The target is a PylC N-terminal domain-containing protein from Pedobacter, possibly just one domain of it. The site is a mostly helical patch with exposed hydrophobic side chains and polar ones around them.

Target sequence: MKILITGGKSATALKLLKAFTEHEMVLADYDEVPSFSSAAYRFVSLGAKNEDTLAHTLLNNCLDENVAAILPLHDFEIEALAKATILFKEFNIEVLLPNQGDLMQYLNSKKSTNWAVFNHGNLIFATEPNETLIALAQATHLNGAYYVSEDDGQLNLALITI

Starting design, an 88-residue minibinder: MSIKEKLRELFFALRRMFRSLQEGDEKAFEADENYFNRLYDEVEEEKEKEELDEEEKEKIEKLLEFLYPFKAFIMSLAKKKKKEEKKQ

Backbone model:
């Protein structure tokens, strides 16, 4: 299974590779990217950013790279891709984001050294897995990558963006 | 082809149009634009003819609405390119 991560030039994207050690990874970003490649990952340029066609450009690159999932990291991509999930699914490509209707509750800036990745409520990776987090993710059918923290004894999930 | 297969073909036709525009292949661009238009009309007709529940009709309509901005973008680039070629 091949996965595309946007924001591919960022330190955050490199950190997230820990969640996908058994996958072939495409690190994608706008404009010029390194020409480096390895068995584990390679870089792909998305060309110049165009906010009017963001989702179409990303879908084209997912198809060209034959990926099964996309994890968008740029904050400007999030709303466009959450709206476009139905189109990506027609091409059997999973968008690792919360449902559009739930997006607002995860748009905060609270970063943490603790983070986790979910797909359809199932844990893919967690730096510090715990039963409460796993149960919450299952109950909400959580998708995406999140910083995990506590605020007044309650779990806080913040979508990882750059 | 099923409606779902036709929806995928509509997006692929737009991808080919975009590539043909970048390569300057006007014949291929026009052929795929005509193909897109015919297939789009087929999807619209079949959406109303086939025994689809309302949920499935809404999904098809949503997908068609998503395709339109991409086609509009491609057509705007084609118009811009013709203007710049005339200036040179």
């Amino acid at each position: 299974m091949k996965i595309l991560i946007t924001g591919g030039k960022s330190a955050t994207a490199l950190k997230l590779l820990k969640a996908f050690t058994e996958h072939e990874m495409v690190l994608a970003d706008y404009d010029e990217v390194p020409s480096f490649s390895s068995a584990a990952y390679r870089f792909v340029s998305l060309g110049a950013k165009n906010e009017d066609t963001l989702a179409h450009t990303l879908l084209n690159n997912c198809l060209d790279e034959n990926v099964a999932a996309i994890l968008p990291l740029h904050d400007f991509e999030i709303e466009a891709l959450a709206k476009a999930t139905i189109l990506f699914k027609e091409f059997n490509i999973e968008v690792l984001l919360p449902n559009q209707g739930d997006l607002m509750q995860y748009l905060n800036s609270k970063k943490s050294t603790n983070w986790a990745v979910f797909n359809h409520g199932n844990l893919i990776f967690a730096t510090e897995p715990n039963e409460t987090l796993i149960a919450l993710a299952q109950a909400t059918h959580l998708n995406g990558a999140y910083y995990v923290s506590e605020d007044d004894g309650q779990l806080n999930l913040a979508l990882i963006t750059i | 082809m099923s409606i779902k297969e036709k929806l995928r073909e509509l997006f692929f036709a737009l991808r080919r149009m975009f590539r043909s525009l970048q390569e300057g292949d006007e014949k291929a661009f026009e052929a795929d634009e005509n193909y897109f238009n015919r297939l789009y009309d087929e999807v619209e007709e079949e959406k109303e003819k086939e025994e689809l529940d309302e949920e499935e009709k809404e999904k098809i309509e949503k997908l068609l609405e998503f395709l339109y901005p991409f086609k509009a973008f491609i057509m705007s680039l084609a118009k811009k390119k013709k203007k710049e070629e005339k200036k040179q």

On the target, the site takes in loop residues D52 and T53, a helical stretch from A55 to D64 and another from K83 to F91. The binder faces it with helices 1 and 3. All structures and binding effects here are model predictions, not experimental findings. Each step mutates the binder and is compared with the reference, meaning the best design so far.

## Step 1: positions 11 and 63

We begin with F to V at position 11 and L to V at position 63. Binder F11 lies against target H56, L59, N60, L63 and F91, while the binder's own L63 touches target I86, L87 and E90. The pair is a predicted loss, with no reliable placement on the target. Two valines may leave too little hydrophobic bulk, though their effects can't be separated here.

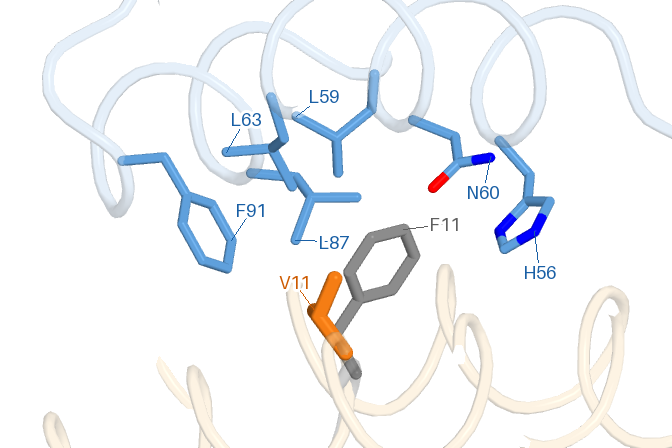
F to V at position 11 near target H56, L59, L63 and F91, with the old side chain gray, the new one orange and target residues blue. In every panel, a dashed line is a polar contact in that particular model; a bond that most other predictions lack is treated as absent in the text.

## Step 2: position 8

The mutation is R to Y at position 8, where the helix 1 arginine rests on target F91. Predicted affinity decreases sharply, and the model cannot settle on a bound arrangement. A rigid, neutral ring may be a poor substitute for a flexible cation so close to acidic target E90.

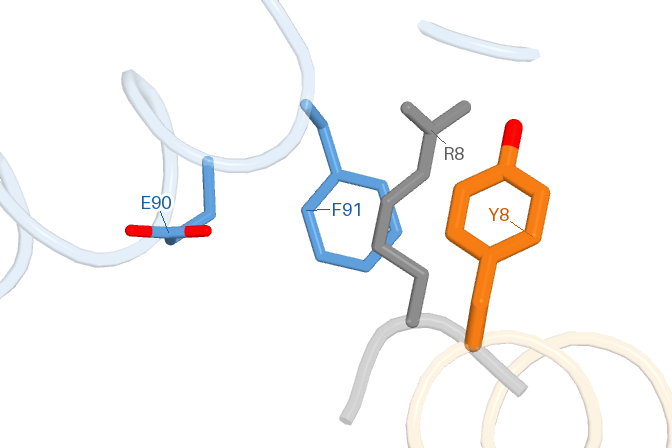
R to Y at position 8, with target E90 and F91.

## Step 3: positions 8 and 19

R to L at position 8 comes with R to H at position 19. The first arginine contacts target F91, and the second only grazes D64. This variant is less likely to bind, by the model, and its docking is uncertain. Removing positive charge near target acids could explain it, but neither mutation is isolated.

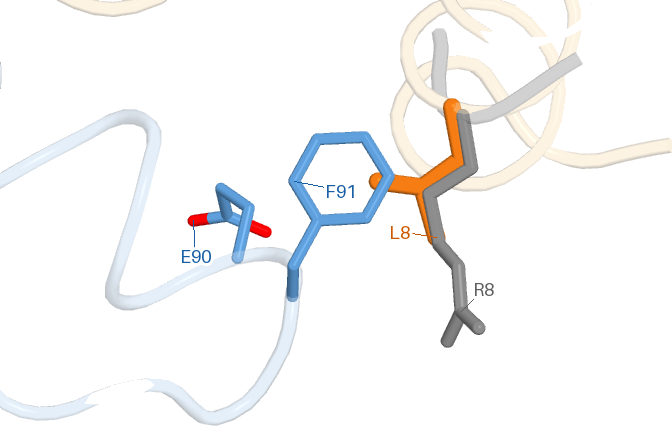
R to L at position 8, with target E90 and F91.

## Step 4: position 66

Next is F to D at position 66, in helix 3. The ring sits against target A55, H56, A84 and L87, with a backbone hydrogen bond to H56. The result is a poorer predicted binder with no dependable pose. Burying a carboxylate on this largely nonpolar surface is probably costly.

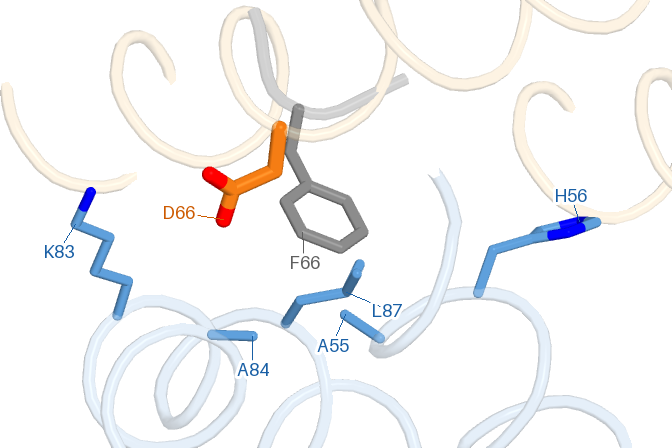
F to D at position 66, with target A55, H56, A84 and L87.

## Step 5: position 66

F to T at position 66 replaces the same ring, which spans target A55, H56, A84 and L87. Predicted affinity is essentially unchanged, so the reference stays. T66 touches only L87. Binder R8 and K59 gain salt bridges to target E90, while F11 and R15 lose contact with target L63. These shifts may offset one another, and the ring appears dispensable.

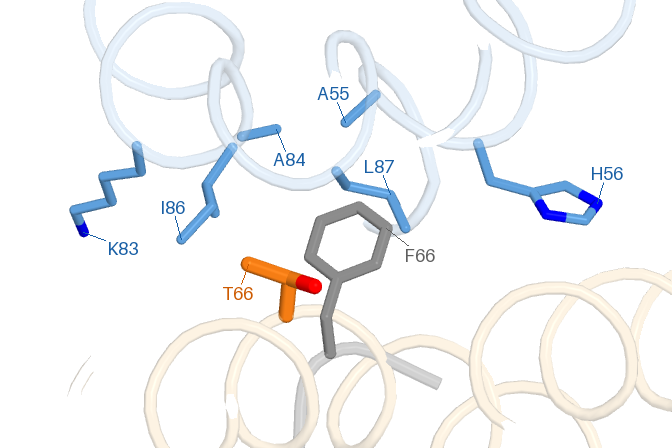
F to T at position 66, with target A55, H56, A84 and L87.

## Step 6: position 63

Now L to V at position 63 is made alone, at the leucine contacting target I86, L87 and E90. It is a predicted loss, without a trustworthy complex. Valine may be too short to reach this surface, and could by itself account for step 1.

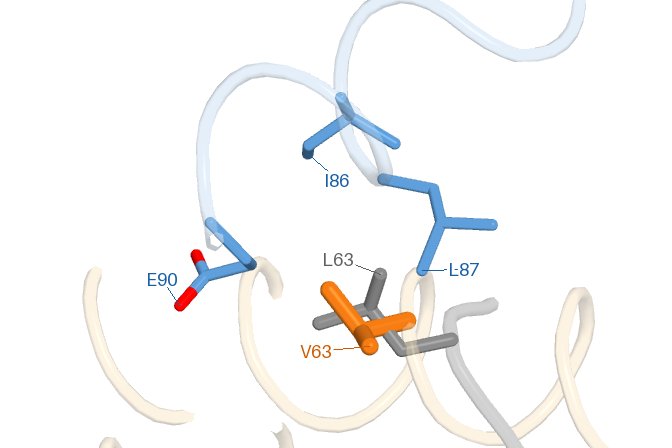
L to V at position 63, with target I86, L87 and E90.

## Step 7: positions 8 and 11

This step combines R to Y at position 8, beside target F91, with F to R at position 11, whose ring covers target H56, L59, N60, L63 and F91. The design is much less likely to bind, by the model, and no clear pose emerges. Y8 alone already gives a large predicted loss, so this says little about R11.

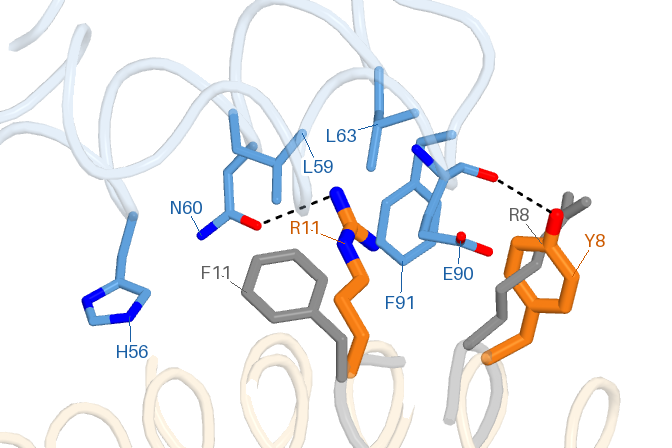
R to Y at position 8 and F to R at position 11, with target H56, L59, E90 and F91.

## Step 8: position 66

F to I at position 66 again replaces the ring lying on target A55, H56, A84 and L87. Predicted affinity increases substantially, and this becomes the reference. I66 keeps the A84 and L87 contacts and the backbone hydrogen bond to H56. Binder L67 now reaches target L87, and R8 forms a salt bridge with E90. A compact hydrophobe may let the helix seat better than a ring does, while filling the space better than threonine and avoiding aspartate's charge.

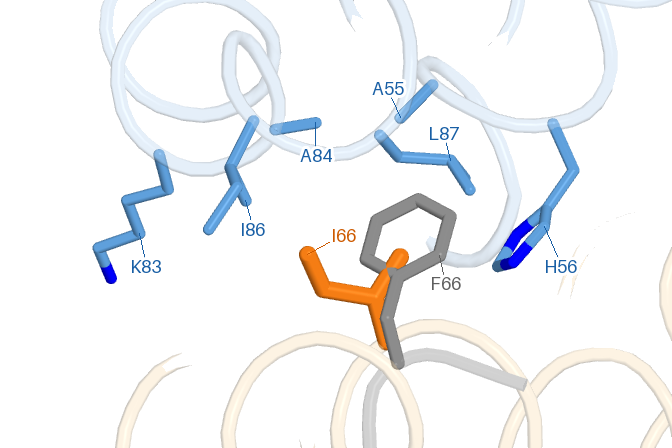
F to I at position 66, with target A55, H56, A84 and L87.

## Step 9: position 63

With I66 in place, the mutation is L to M at position 63, against target I86, L87 and E90. This is a poorer predicted binder. Methionine touches the same residues, so the contacts don't explain it, though its greater flexibility might.

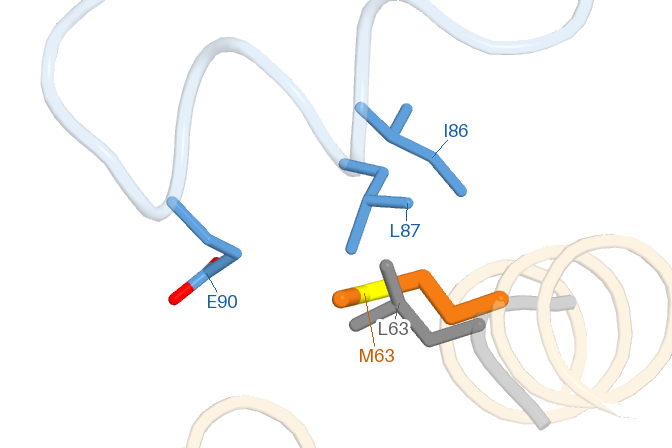
L to M at position 63, with target I86, L87 and E90.

## Step 10: position 14

L to T at position 14 changes a helix 1 residue with no consistent target contact. The predicted gain is large, and T14 joins I66 in the reference. The threonine hydrogen-bonds to target H56. Binder F70 gains contact with target L87 and loses T53, F73 picks up D52, and R15 leaves target L63. The likely benefit is a polar partner for the histidine, perhaps helped by the repacking.

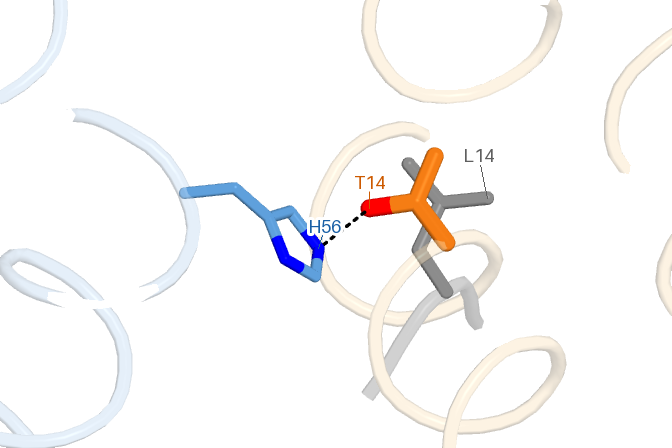
L to T at position 14, with target H56.

## Step 11: position 63

L to I at position 63 alters the branching of the side chain facing target I86, L87 and E90. Predicted affinity holds about level, and leucine stays. I63 keeps those contacts, although binder K59 loses its salt bridge to E90. Given valine and methionine, this spot seems to prefer a branched side chain of leucine's size.

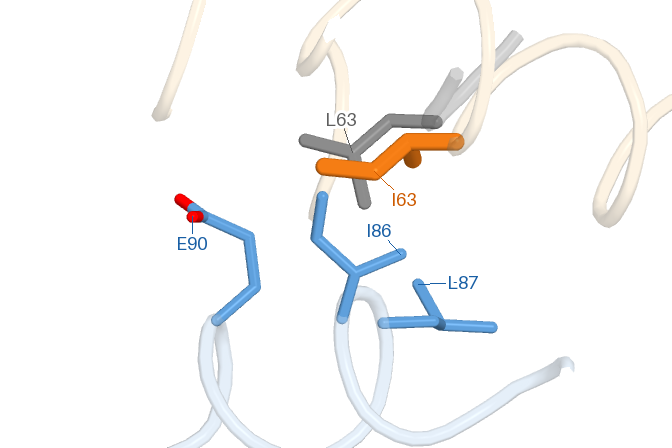
L to I at position 63, with target I86, L87 and E90.

## Step 12: position 74

Here it is I to Y at position 74, a helix 3 residue that just brushes target H56. The model finds the design about as likely to bind, and the mutation is not kept. Y74 lies against target T53 and H56 and hydrogen-bonds to H56. Added contacts evidently don't guarantee a predicted gain.

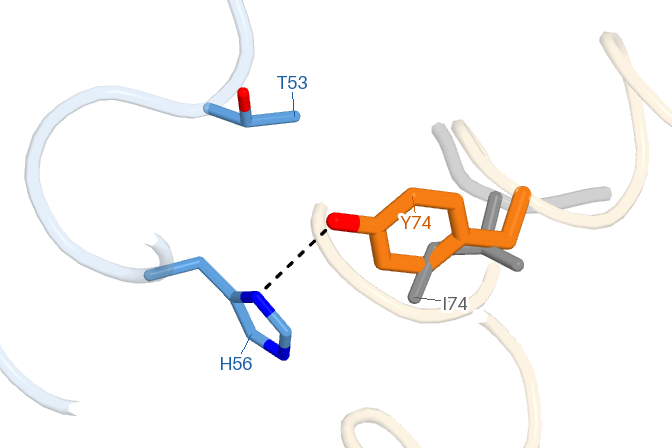
I to Y at position 74, with target T53 and H56.

## Step 13: positions 4 and 59

K to F at position 4 is paired with K to H at position 59. Binder K4 hardly reaches target E90, whereas K59 touches I86 and forms a salt bridge with E90. There is no real predicted change, so the reference stands. F4 and R8 now pack against E90, while H59 retains only I86. The extra packing may balance the lost salt bridge.

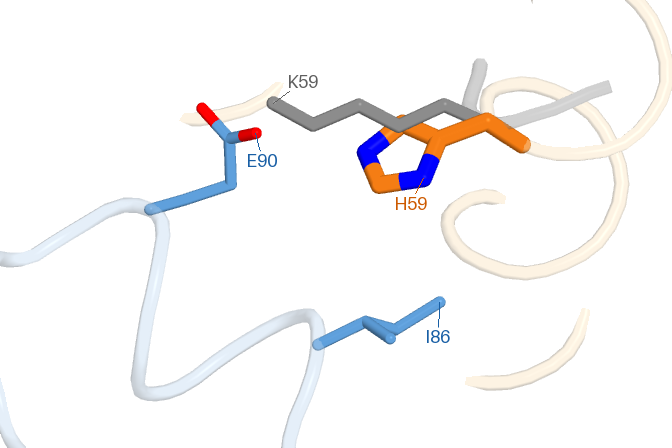
K to H at position 59, with target I86 and E90.

## Step 14: positions 4 and 73

K to H at position 4 accompanies F to T at position 73. The lysine skims target E90, and the phenylalanine rests on loop residues D52 and T53. This is a better predicted binder, and both mutations enter the reference. H4 contacts and hydrogen-bonds to E90, R8 also packs there, and T73 keeps only D52. Better pairing with the glutamate or a smaller, polar neighbor for the loop could be responsible, but neither is tested alone.

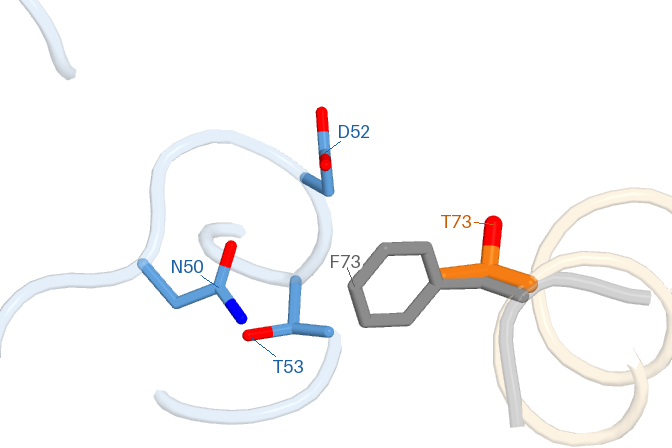
F to T at position 73, with target N50, D52 and T53.

## Step 15: positions 12 and 63

The mutations are F to I at position 12, which touches target F91, and L to I at position 63, which touches I86, L87 and E90. Predicted affinity barely moves, and neither is carried forward. I12 still meets F91, I63 loses L87, and binder K59 loses its E90 salt bridge. Position 12 apparently need not be aromatic.

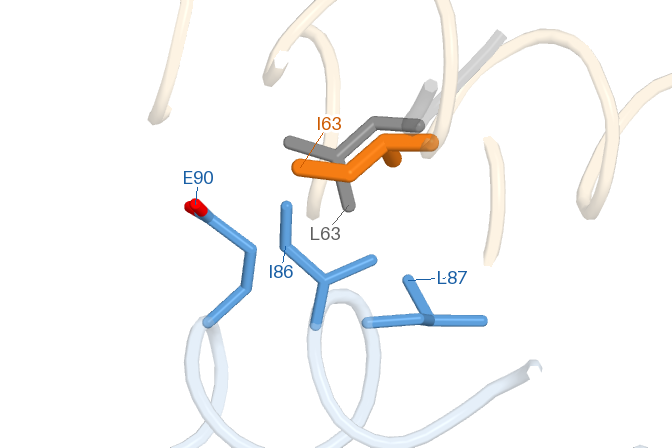
L to I at position 63, with target I86, L87 and E90.

## Step 16: positions 11 and 12

F to I at position 11 goes with F to S at position 12. Binder F11 covers target H56, L59, L63 and F91, and F12 also leans on F91. The outcome is a large predicted loss. I11 touches L59, L87 and F91, S12 makes no lasting contact, and binder I66 loses A84. Binder R15 gains a hydrogen bond to N60 and contact with target L63. Thinner hydrophobic cover is a plausible cause, but it can't be pinned on either mutation.

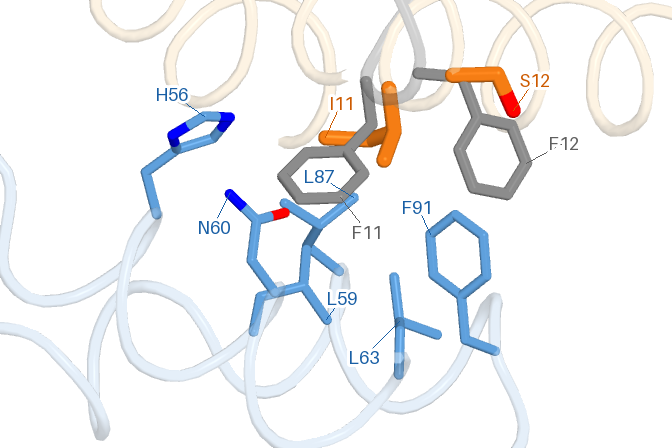
F to I at position 11 and F to S at position 12, with target H56, L59, L63 and F91.

## What this target wants

The best design comes from step 14 and carries H4, T14, I66 and T73. It is a far better predicted binder than the start, with a confidently modelled interface.

Final sequence: MSIHEKLRELFFATRRMFRSLQEGDEKAFEADENYFNRLYDEVEEEKEKEELDEEEKEKIEKLLEILYPFKATIMSLAKKKKKEEKKQ

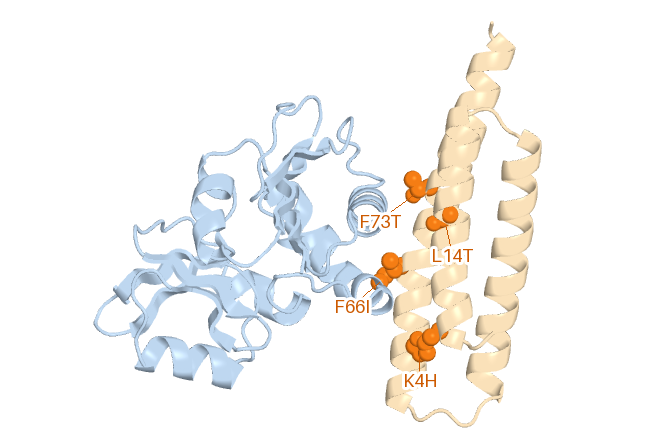
The whole final complex, with the target pale blue, the binder pale orange and side chains that differ from the start as orange spheres.

The predictions favor a hydrophobic center with well-fitted side chains. On helix 3, that means isoleucine at 66 against target A84 and L87, and leucine or isoleucine at 63 against I86, supported by binder L67 and F70. On helix 1, F11 covers target L59, L63 and F91, with phenylalanine or isoleucine at 12, although neither position is tested alone.

Around that center, they favor polar partners, most clearly T14 for target H56 and R8 for E90 and F91. Binder H4 and K59 also pair with E90, and R15 with D64. T73 sits by D52, and its predicted benefit is known only together with H4.

By the model, the things to avoid are tyrosine at 8, aspartate at 66, valine or methionine at 63, and shrinking 11 and 12 together.